The target is a UBA (ubiquitin-associated) domain-containing protein from the Pentapetalae, a group of flowering plants. The sequence used here may be just one domain of it.

Target sequence: MNMFGGLGAGSLSVPNQPNVPPEELYATQLSQLREMGFYDPEENIRALRATSGNVHAAVERLLGNPGQ

The site is a largely helical surface where hydrophobic side chains lie beside acidic ones. The binder is a nanobody (VHH) of 126 residues.

Starting design: EVQLVESGGGVVQPGGSLRLSCAASGFTLRDVGMYWYRQAAGIERELIASIGMTGTTLYVKSVKGRFTISRDNSENTMYLQMNSLRAEDTGLYYCAKGGVRRGSSSGPRGIHFLYWGQGTLVTVSS

In silico complex, binder last:
């Protein structure tokens, strides 16, 4: 079944797209990032996707590479 | 003015322990994320431990279980307890303060800034 749910971000149709919203998939990790002072949910989700849910690595990414 | 002063570094034998301190001034430690970085010779600074405003702690895999980050908000001081030290832990240890310039919480992200201390040297050697 390709098609269900509301029109939100692609809840219909694409066979390879995950059906779990990122806010649910990373709920614990997002809570930890907010406790660190990172309040932008889109930025937080991008960092968690880039690090496969590793919060320490996501924090490192969100802080940027400290220049030498 | 923001200042961070690290102390507690020194020479220690493998298996030993050290406690690093980061005395902060010019801001309230509880209001921001705080971080420990280390830098070994020839290597970029590495984030090793983080502590959040409500006490959440995060660690890089190589120190998890051996190092403990903590803070004392009444002394405005952050700590790193380092146990079971190894030669590869040798390096310059820096505390860092996060900061974000924010015009709005919508849209992309604010600009993140790190304020750094001068570092304290840890040498693990027999």
């Amino acid at each position: 079944m390709n098609m269900f749910g509301g029109l939100g971000a692609g809840s219909l149709s694409v066979p390879n797209q995950p059906n779990v919203p990122p806010e649910e998939l990373y709920a614990t990790q997002l809570s930890q990032l907010r406790e660190m002072g990172f309040y932008d949910p889109e930025e937080n989700i991008r960092a968690l996707r880039a690090t496969s849910g590793n919060v320490h690595a996501a924090v490192e990414r969100l802080l940027g590479n400290p220049g030498q | 003015e923001v200042q961070l002063v690290e102390s507690g570094g020194g020479v220690v034998q493998p298996g030993g322990s050290l406690r690093l301190s980061c005395a902060a001034s010019g801001f309230t430690l509880r209001d921001v994320g705080m971080y420990w970085y280390r830098q070994a010779a020839g290597i970029e600074r590495e984030l090793i431990a983080s502590i959040g405003m409500t006490g959440t702690t995060l660690y890089v895999k190589s120190v998890k279980g051996r190092f403990t980050i903590s803070r004392d908000n009444s002394e405005n001081t952050m700590y790193l307890q380092m146990n079971s030290l190894r030669a590869e832990d040798t390096g310059l240890y820096y505390c860092a303060k996060g900061g974000v310039r924010r015009g709005s919480s919508s849209g992309p992200r604010g600009i993140h800034f790190l304020y750094w201390g001068q570092g304290t040297l840890v040498t693990v050697s027999s």

Every statement about binding here rests on computed structures and outcomes, not on experimental measurement. Residues are numbered sequentially along each chain, without an antibody numbering scheme, and belong to the binder unless marked as the target's.

At the start, Tyr35 in CDR1 rests on target Met36, Val59 and Leu63. In CDR2, Met53, Thr54 and Thr56 hydrogen-bond to target Glu35, while Leu58 sits against target Met36, Val55 and His56. Framework residues Leu47 and Val60 also meet target His56. In CDR3, His112 contacts target Phe38, and Leu114 contacts target Leu63. Each mutant is made from the best design so far, called the baseline, and compared with it.

## Mutant 1: positions 35 and 107

Predicted binding to the target after Tyr35→Arg and Gly107→Arg is sharply reduced. Tyr35 lies on target Met36, Val59 and Leu63, whereas Gly107 in CDR3 has no lasting contact. The mutant cannot be placed reliably on the target. A charge on that hydrophobic patch is a plausible cause, though the mutations are not tested separately. The starting design remains the baseline.

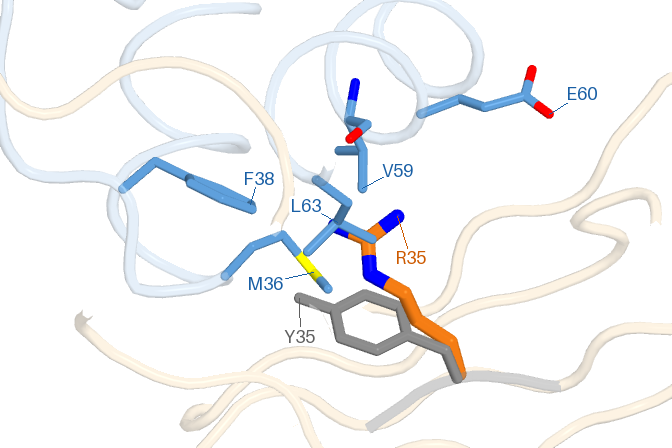
Tyr35→Arg overlaid on the baseline pose, with the old side chain gray, the new one orange, and target residues including Met36, Val59 and Leu63 blue. These views use one predicted model apiece and draw its polar contacts as dashes; only those that persist from model to model count as bonds in the text.

## Mutant 2: positions 52 and 58

Our model estimates that Gly52→Leu with Leu58→His greatly diminishes binding. In CDR2, Gly52 only grazes target Glu35 and Met36, and Leu58 fits against target Met36, Val55 and His56. No dependable complex emerges for the mutant. Leucine may crowd the space beside the glycine, and polar histidine may suit the hydrophobic contact poorly. Neither mutation is kept.

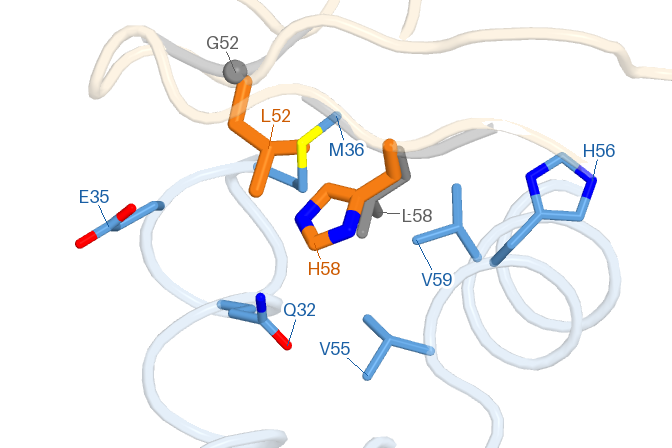
Leu58→His and Gly52→Leu overlaid on the baseline pose, near target Glu35, Met36, Val55 and His56.

## Mutant 3: positions 54, 105 and 112

The Thr54→Leu, Ser105→Gly and His112→Tyr mutant is predicted to bind more strongly. Where Thr54 hydrogen-bonds to target Glu35, Leu54 lies against that residue and bonds to it through the backbone. In CDR3, Tyr112 keeps the aromatic contact with target Phe38, and position 105 stays out of the interface.

Elsewhere, Tyr35 gains a hydrogen bond to the backbone of target Met36, Ser50 settles against that methionine, and the Gly55 backbone bonds to target Glu35. A closer CDR2 fit may explain the gain, but no single mutation can take the credit. All three enter the baseline.

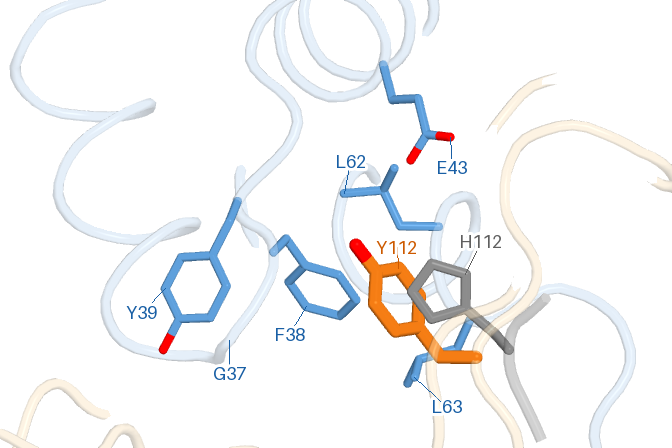
His112→Tyr with target Phe38, Tyr39 and neighbouring residues.

## Mutant 4: position 98

If Gly98→Leu is introduced, the computed verdict for binding is essentially no change. Gly98 in CDR3 has no steady partner, while leucine reaches target Gly37 and Phe38. However, Tyr37, Leu114 and Trp116 lose contact with target Pro66, so gain and loss may cancel. The baseline keeps glycine.

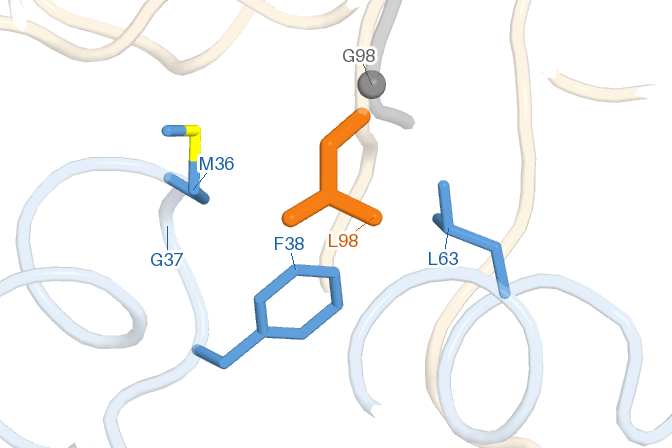
Gly98→Leu beside target Met36, Gly37, Phe38 and Leu63.

## Mutant 5: positions 52, 59 and 110

Binding after Gly52→Arg, Tyr59→Leu and Gly110→Lys is predicted to fall steeply. The original residues make only glancing contacts: Gly52 with target Glu35 and Met36, Tyr59 in CDR2 with target His56, and Gly110 in CDR3 with target Glu43 and Leu62. The mutant has no convincing bound arrangement. As in mutant 2, bulk at position 52 is a suspect. All three mutations are dropped.

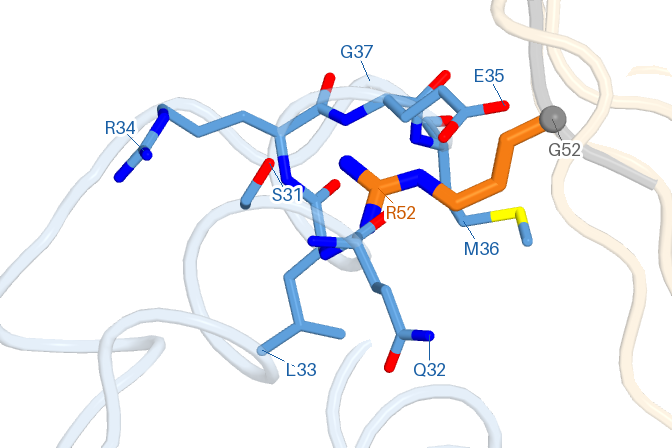
Gly52→Arg overlaid on the baseline pose, alongside target Ser31 through Gly37.

## Mutant 6: position 58

Our model estimates that Leu58→Tyr alone severely weakens binding. Leucine nestles among target Met36, Val55 and His56, and with tyrosine the complex can no longer be modelled with confidence. A longer, rigid ring with a polar tip probably fits badly in a space that suits a branched aliphatic side chain. Leu58 stays.

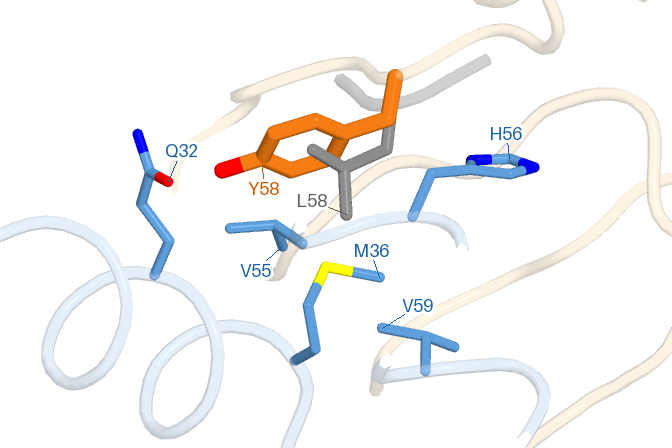
Leu58→Tyr with target Gln32, Met36, Val55, His56 and Val59.

## Mutant 7: position 112

The Tyr112→Met mutant is expected to bind about as strongly as the baseline. Methionine preserves tyrosine's contact with target Phe38 and also reaches target Leu63. This suggests that a flexible hydrophobic chain can stand in for the ring in this baseline. With no clear advantage, it is not carried forward.

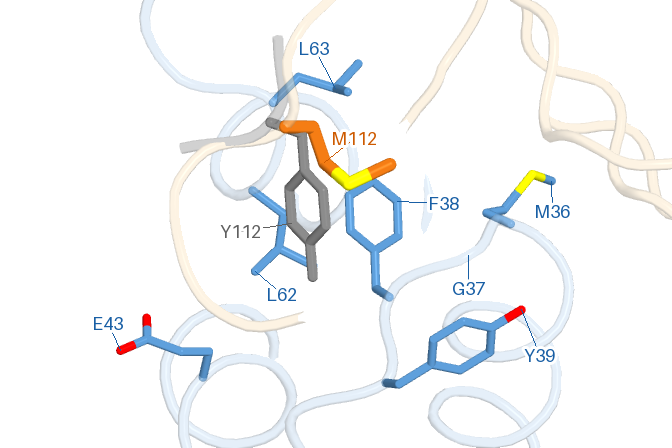
Tyr112→Met with target Phe38, Leu63 and surrounding residues.

## Mutant 8: positions 30 and 108

If Arg30→Ser and Pro108→Ser are introduced, the predicted result is improved binding. Neither position 30 in CDR1 nor position 108 in CDR3 holds a steady contact before or after, and Tyr35 loses its hydrogen bond to the backbone of target Met36. The contacts do not explain the gain. Both serines join the baseline.

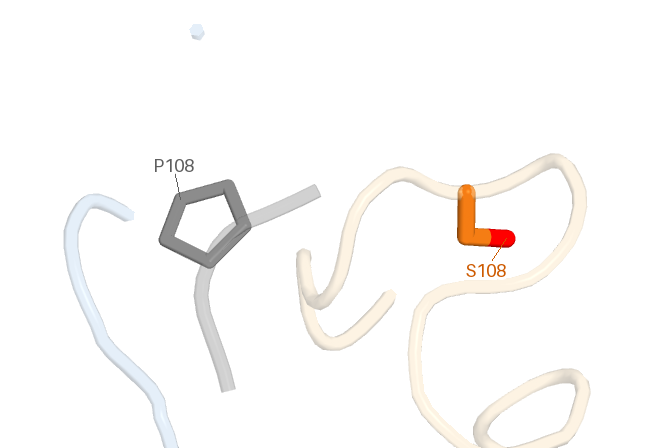
Pro108→Ser with the previous binder overlaid on the new pose and no target residue near enough to draw.

## Mutant 9: positions 35 and 56

Modelled binding after Tyr35→Leu and Thr56→Ser is greatly reduced. In this baseline, Tyr35 leans on target Leu63, while Thr56 touches target Gln32 and hydrogen-bonds to target Glu35 through both backbone and side chain. The mutant finds no reliable position on the target. Both replacements are smaller and may leave gaps, even though serine retains a hydroxyl. Their separate effects are unknown, and neither is kept.

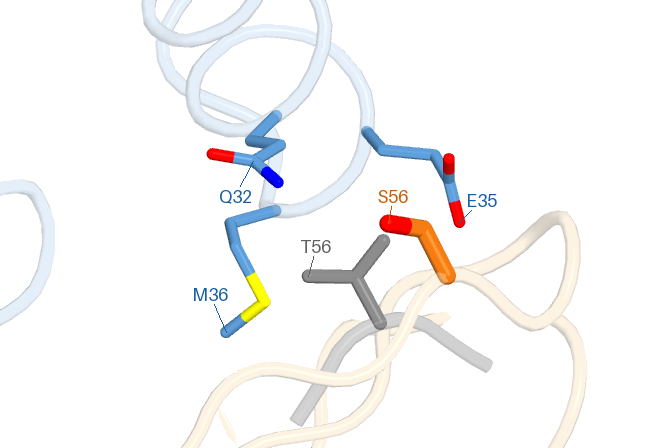
Thr56→Ser beside target Gln32, Glu35 and Met36.

## Mutant 10: positions 51, 58 and 59

Our model estimates that Ile51→Tyr, Leu58→Phe and Tyr59→Leu together cause a large loss of binding. Positions 51 and 59 still only brush target Met36 and His56, respectively. Phe58 retains target Val55 and His56 but trades target Met36 for target Gln32. The result fits a poor tolerance for rings at position 58, although the other CDR2 mutations may contribute. The baseline is unchanged.

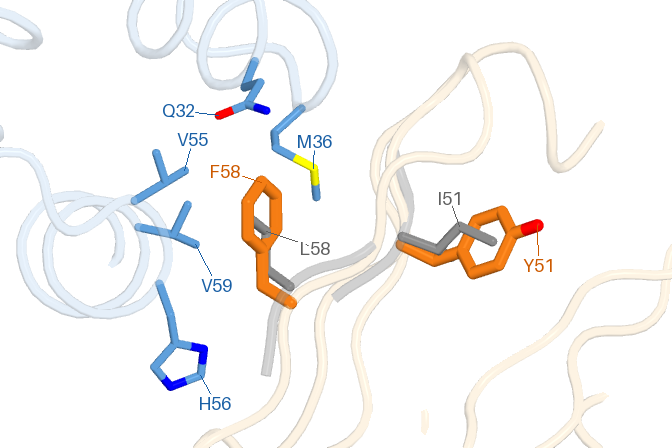
Leu58→Phe and Ile51→Tyr with target Gln32, Met36, Val55 and His56.

## Mutant 11: positions 53 and 101

The Met53→Arg and Arg101→Val mutant is predicted to bind about as well as the baseline. Arg53 gives up methionine's packing against target Glu35 but keeps the backbone-to-backbone hydrogen bond, which may matter more than the side chain. Position 101 in CDR3 has no stable contact in either form. Neither mutation is adopted.

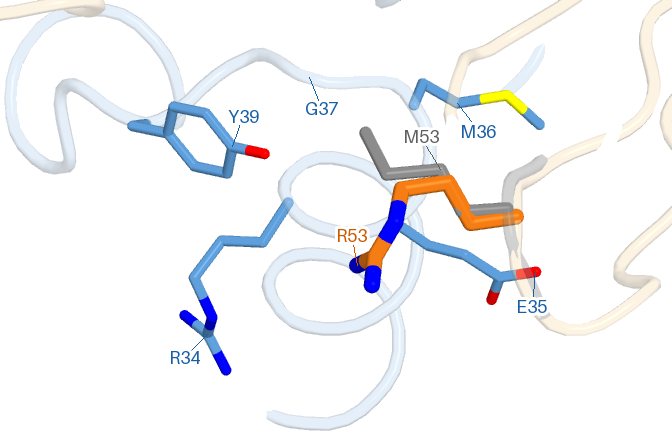
Met53→Arg near target Arg34, Glu35 and Met36.

## Mutant 12: position 110

If Gly110→Leu is introduced, the computed verdict for binding is improvement. Gly110 has no persistent contact in this baseline, whereas leucine rests on target Tyr39. Tyr112 also gains a hydrogen bond to the backbone of that target residue. The added hydrophobic contact plausibly steadies CDR3 against the target loop. Leu110 becomes part of the baseline.

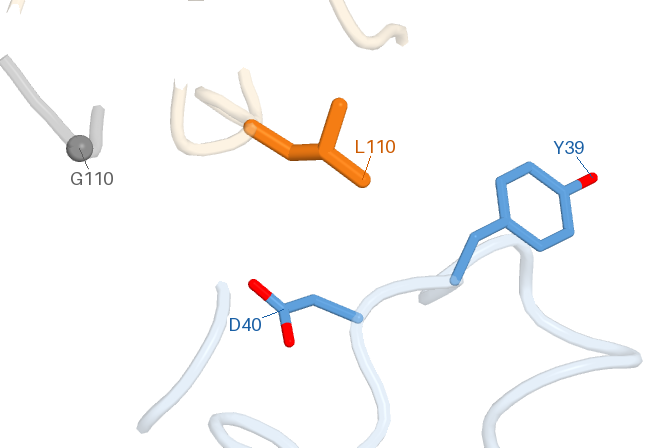
Gly110→Leu near target Tyr39 and Asp40, with the previous binder overlaid on the new pose.

## Mutant 13: position 52

Predicted binding after Gly52→Arg alone is drastically reduced. Glycine lightly touches target Glu35 and Met36, and the arginine mutant yields no trustworthy complex despite the nearby negative charge. Together with mutants 2 and 5, this suggests that CDR2 has no room for a large side chain here. Gly52 is retained.

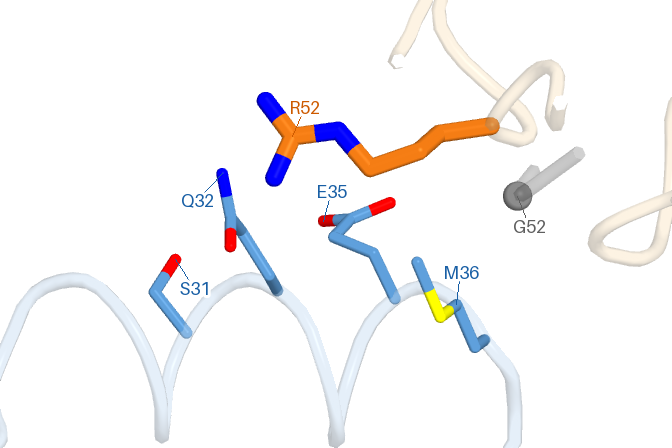
Gly52→Arg with target Ser31, Gln32, Glu35 and Met36.

## Mutant 14: positions 59 and 110

Our model estimates that Tyr59→Thr with Leu110→Lys diminishes binding. Position 59 stays in marginal contact with target His56. Lys110 loses leucine's hold on target Tyr39, and the Tyr112 hydrogen bond to that residue disappears, although Ser50 gains contact with target Met36. Charged lysine may prefer solvent to the aromatic surface, but an effect from position 59 cannot be excluded. The baseline stands.

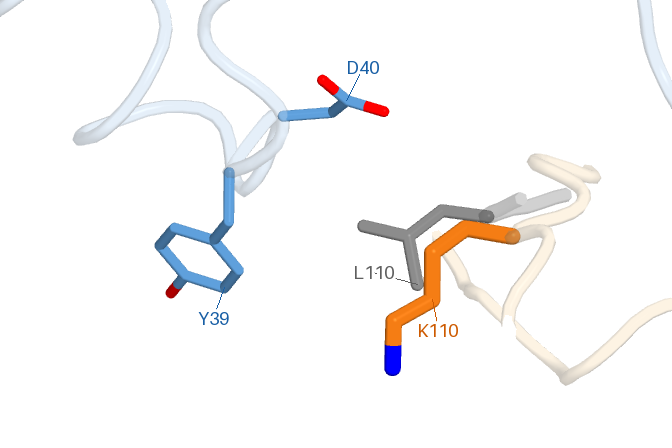
Leu110→Lys with target Tyr39 and Asp40.

## Mutant 15: positions 29, 98 and 101

The Leu29→Val, Gly98→Leu and Arg101→Val mutant is expected to bind far less strongly. Leu98 again reaches target Gly37 and Phe38, Ser50 and Thr56 gain contact with target Met36, and positions 29 and 101 remain outside the interface. These contacts do not account for the loss.

Gly98→Leu and Arg101→Val each appear in an earlier neutral mutant, which casts suspicion on Leu29→Val in CDR1. The combination or the newer baseline could also be responsible. None is kept.

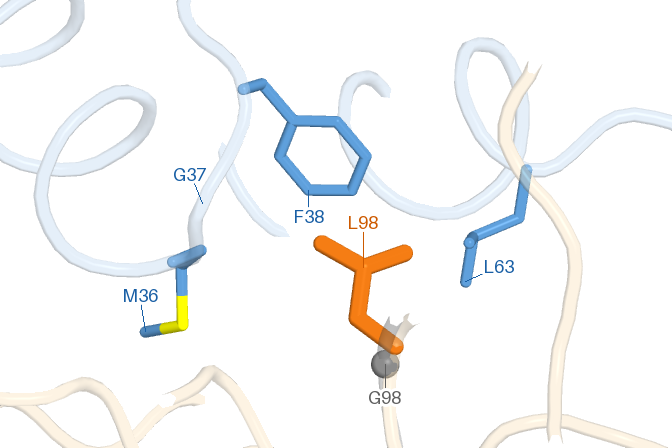
Gly98→Leu with target Met36, Gly37, Phe38 and Leu63.

## Mutant 16: positions 59 and 112

If Tyr59→Ile and Tyr112→Glu are introduced, binding is predicted to be impaired. Position 59 still skims target His56. Glu112 loses both the contact with target Phe38 and the hydrogen bond to the backbone of target Tyr39. Leu110 also leaves target Tyr39, while Ser50 gains contact with target Met36. Since histidine, tyrosine and methionine all engage target Phe38, glutamate's negative charge is a likely mismatch, though it is not tested alone. Both mutations are discarded.

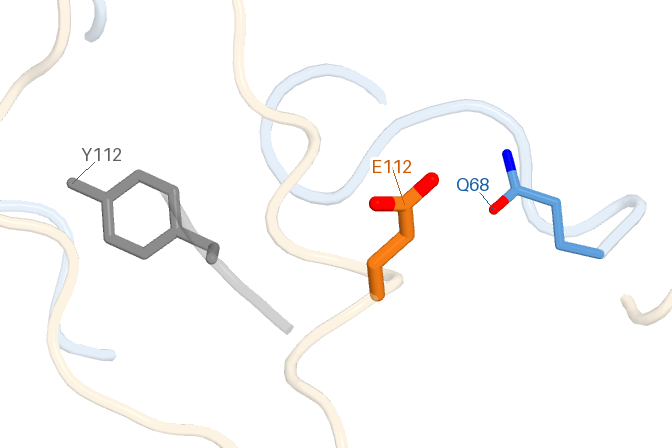
Tyr112→Glu near target Gln68, with the previous binder overlaid on the new pose.

## Mutant 17: positions 56 and 58

Computed binding after Thr56→Ile and Leu58→Phe is much weaker. Ile56 lies against target Glu35 and keeps its backbone hydrogen bond, but loses the hydroxyl's bond and the contact with target Gln32. Phe58 touches target Gln32 as well as all of leucine's partners. The missing hydroxyl, the larger ring or both may be responsible, and the baseline keeps Thr56 and Leu58.

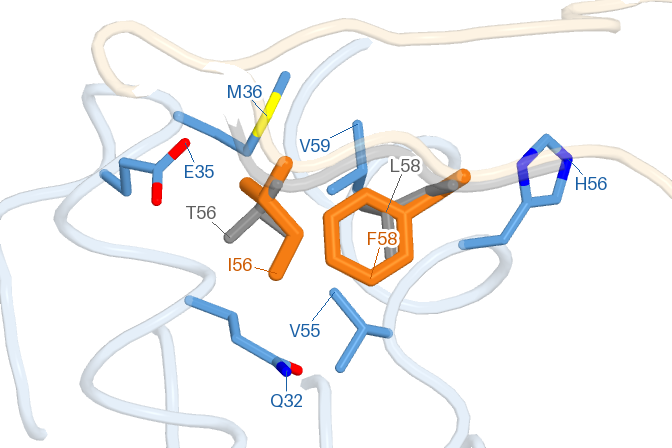
Leu58→Phe and Thr56→Ile with target Gln32, Glu35, Met36, Val55 and His56.

## Mutant 18: position 50

Our model estimates that Ser50→Ile weakens binding. This CDR2 serine only just reaches target Met36 and Val59. Isoleucine presses against both and against target His56, and Thr56 gains contact with target Met36. More contact need not mean a better fit, and the branched side chain may crowd an already filled space. Ser50 stays.

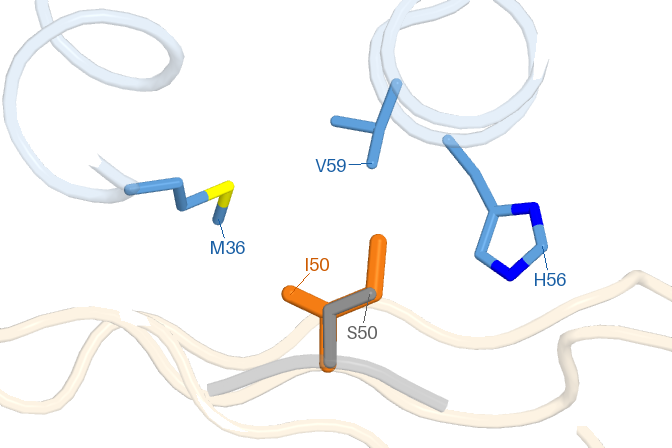
Ser50→Ile with target Met36, His56 and Val59.

## The resulting design

The best design overall is mutant 12, which carries Arg30→Ser, Thr54→Leu, Ser105→Gly, Pro108→Ser, Gly110→Leu and His112→Tyr. Its predicted binding is far better than that of the start, and its interface is modelled with confidence.

Final sequence: EVQLVESGGGVVQPGGSLRLSCAASGFTLSDVGMYWYRQAAGIERELIASIGMLGTTLYVKSVKGRFTISRDNSENTMYLQMNSLRAEDTGLYYCAKGGVRRGSGSGSRLIYFLYWGQGTLVTVSS

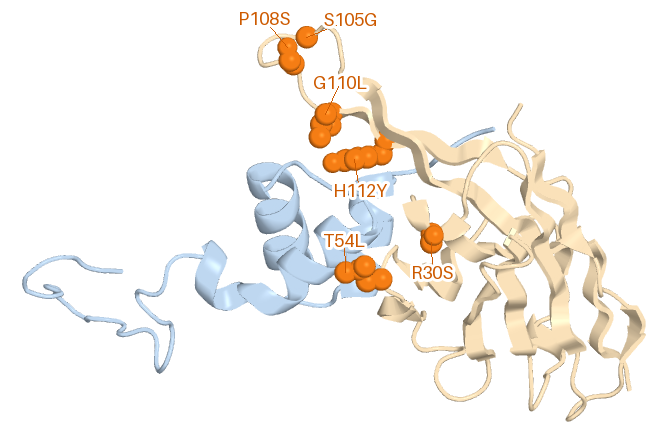
The whole final complex, with the target pale blue, the binder pale orange and side chains that differ from the start shown as orange spheres.

## What the target wants from a binder

The predictions favor close hydrophobic cover over the target's helices. Tyr35 meets target Met36 and Leu63, and Leu58 fits among target Met36, Val55 and His56. Leu47, Val60 and Leu114 complete this surface, though no mutant tests them. Around target Glu35, the favored CDR2 offers backbone hydrogen bonds from positions 53 to 56 and the hydroxyl of Thr56, with small residues at Ser50 and Gly52.

At the target's Phe38 and Tyr39, the predictions favor large, uncharged CDR3 side chains. Leucine at position 110 is the only gain traced to a single mutation. Tyrosine at position 112 supplies packing and a hydrogen bond, although methionine does about as well before Leu110 is present.

On the evidence of single mutations, the predictions argue against arginine at position 52, tyrosine at 58 and isoleucine at 50. Less directly, combined mutants warn against other bulky residues at 52, other rings at 58, replacing Tyr35 or Thr56, and placing lysine at 110 or glutamate at 112.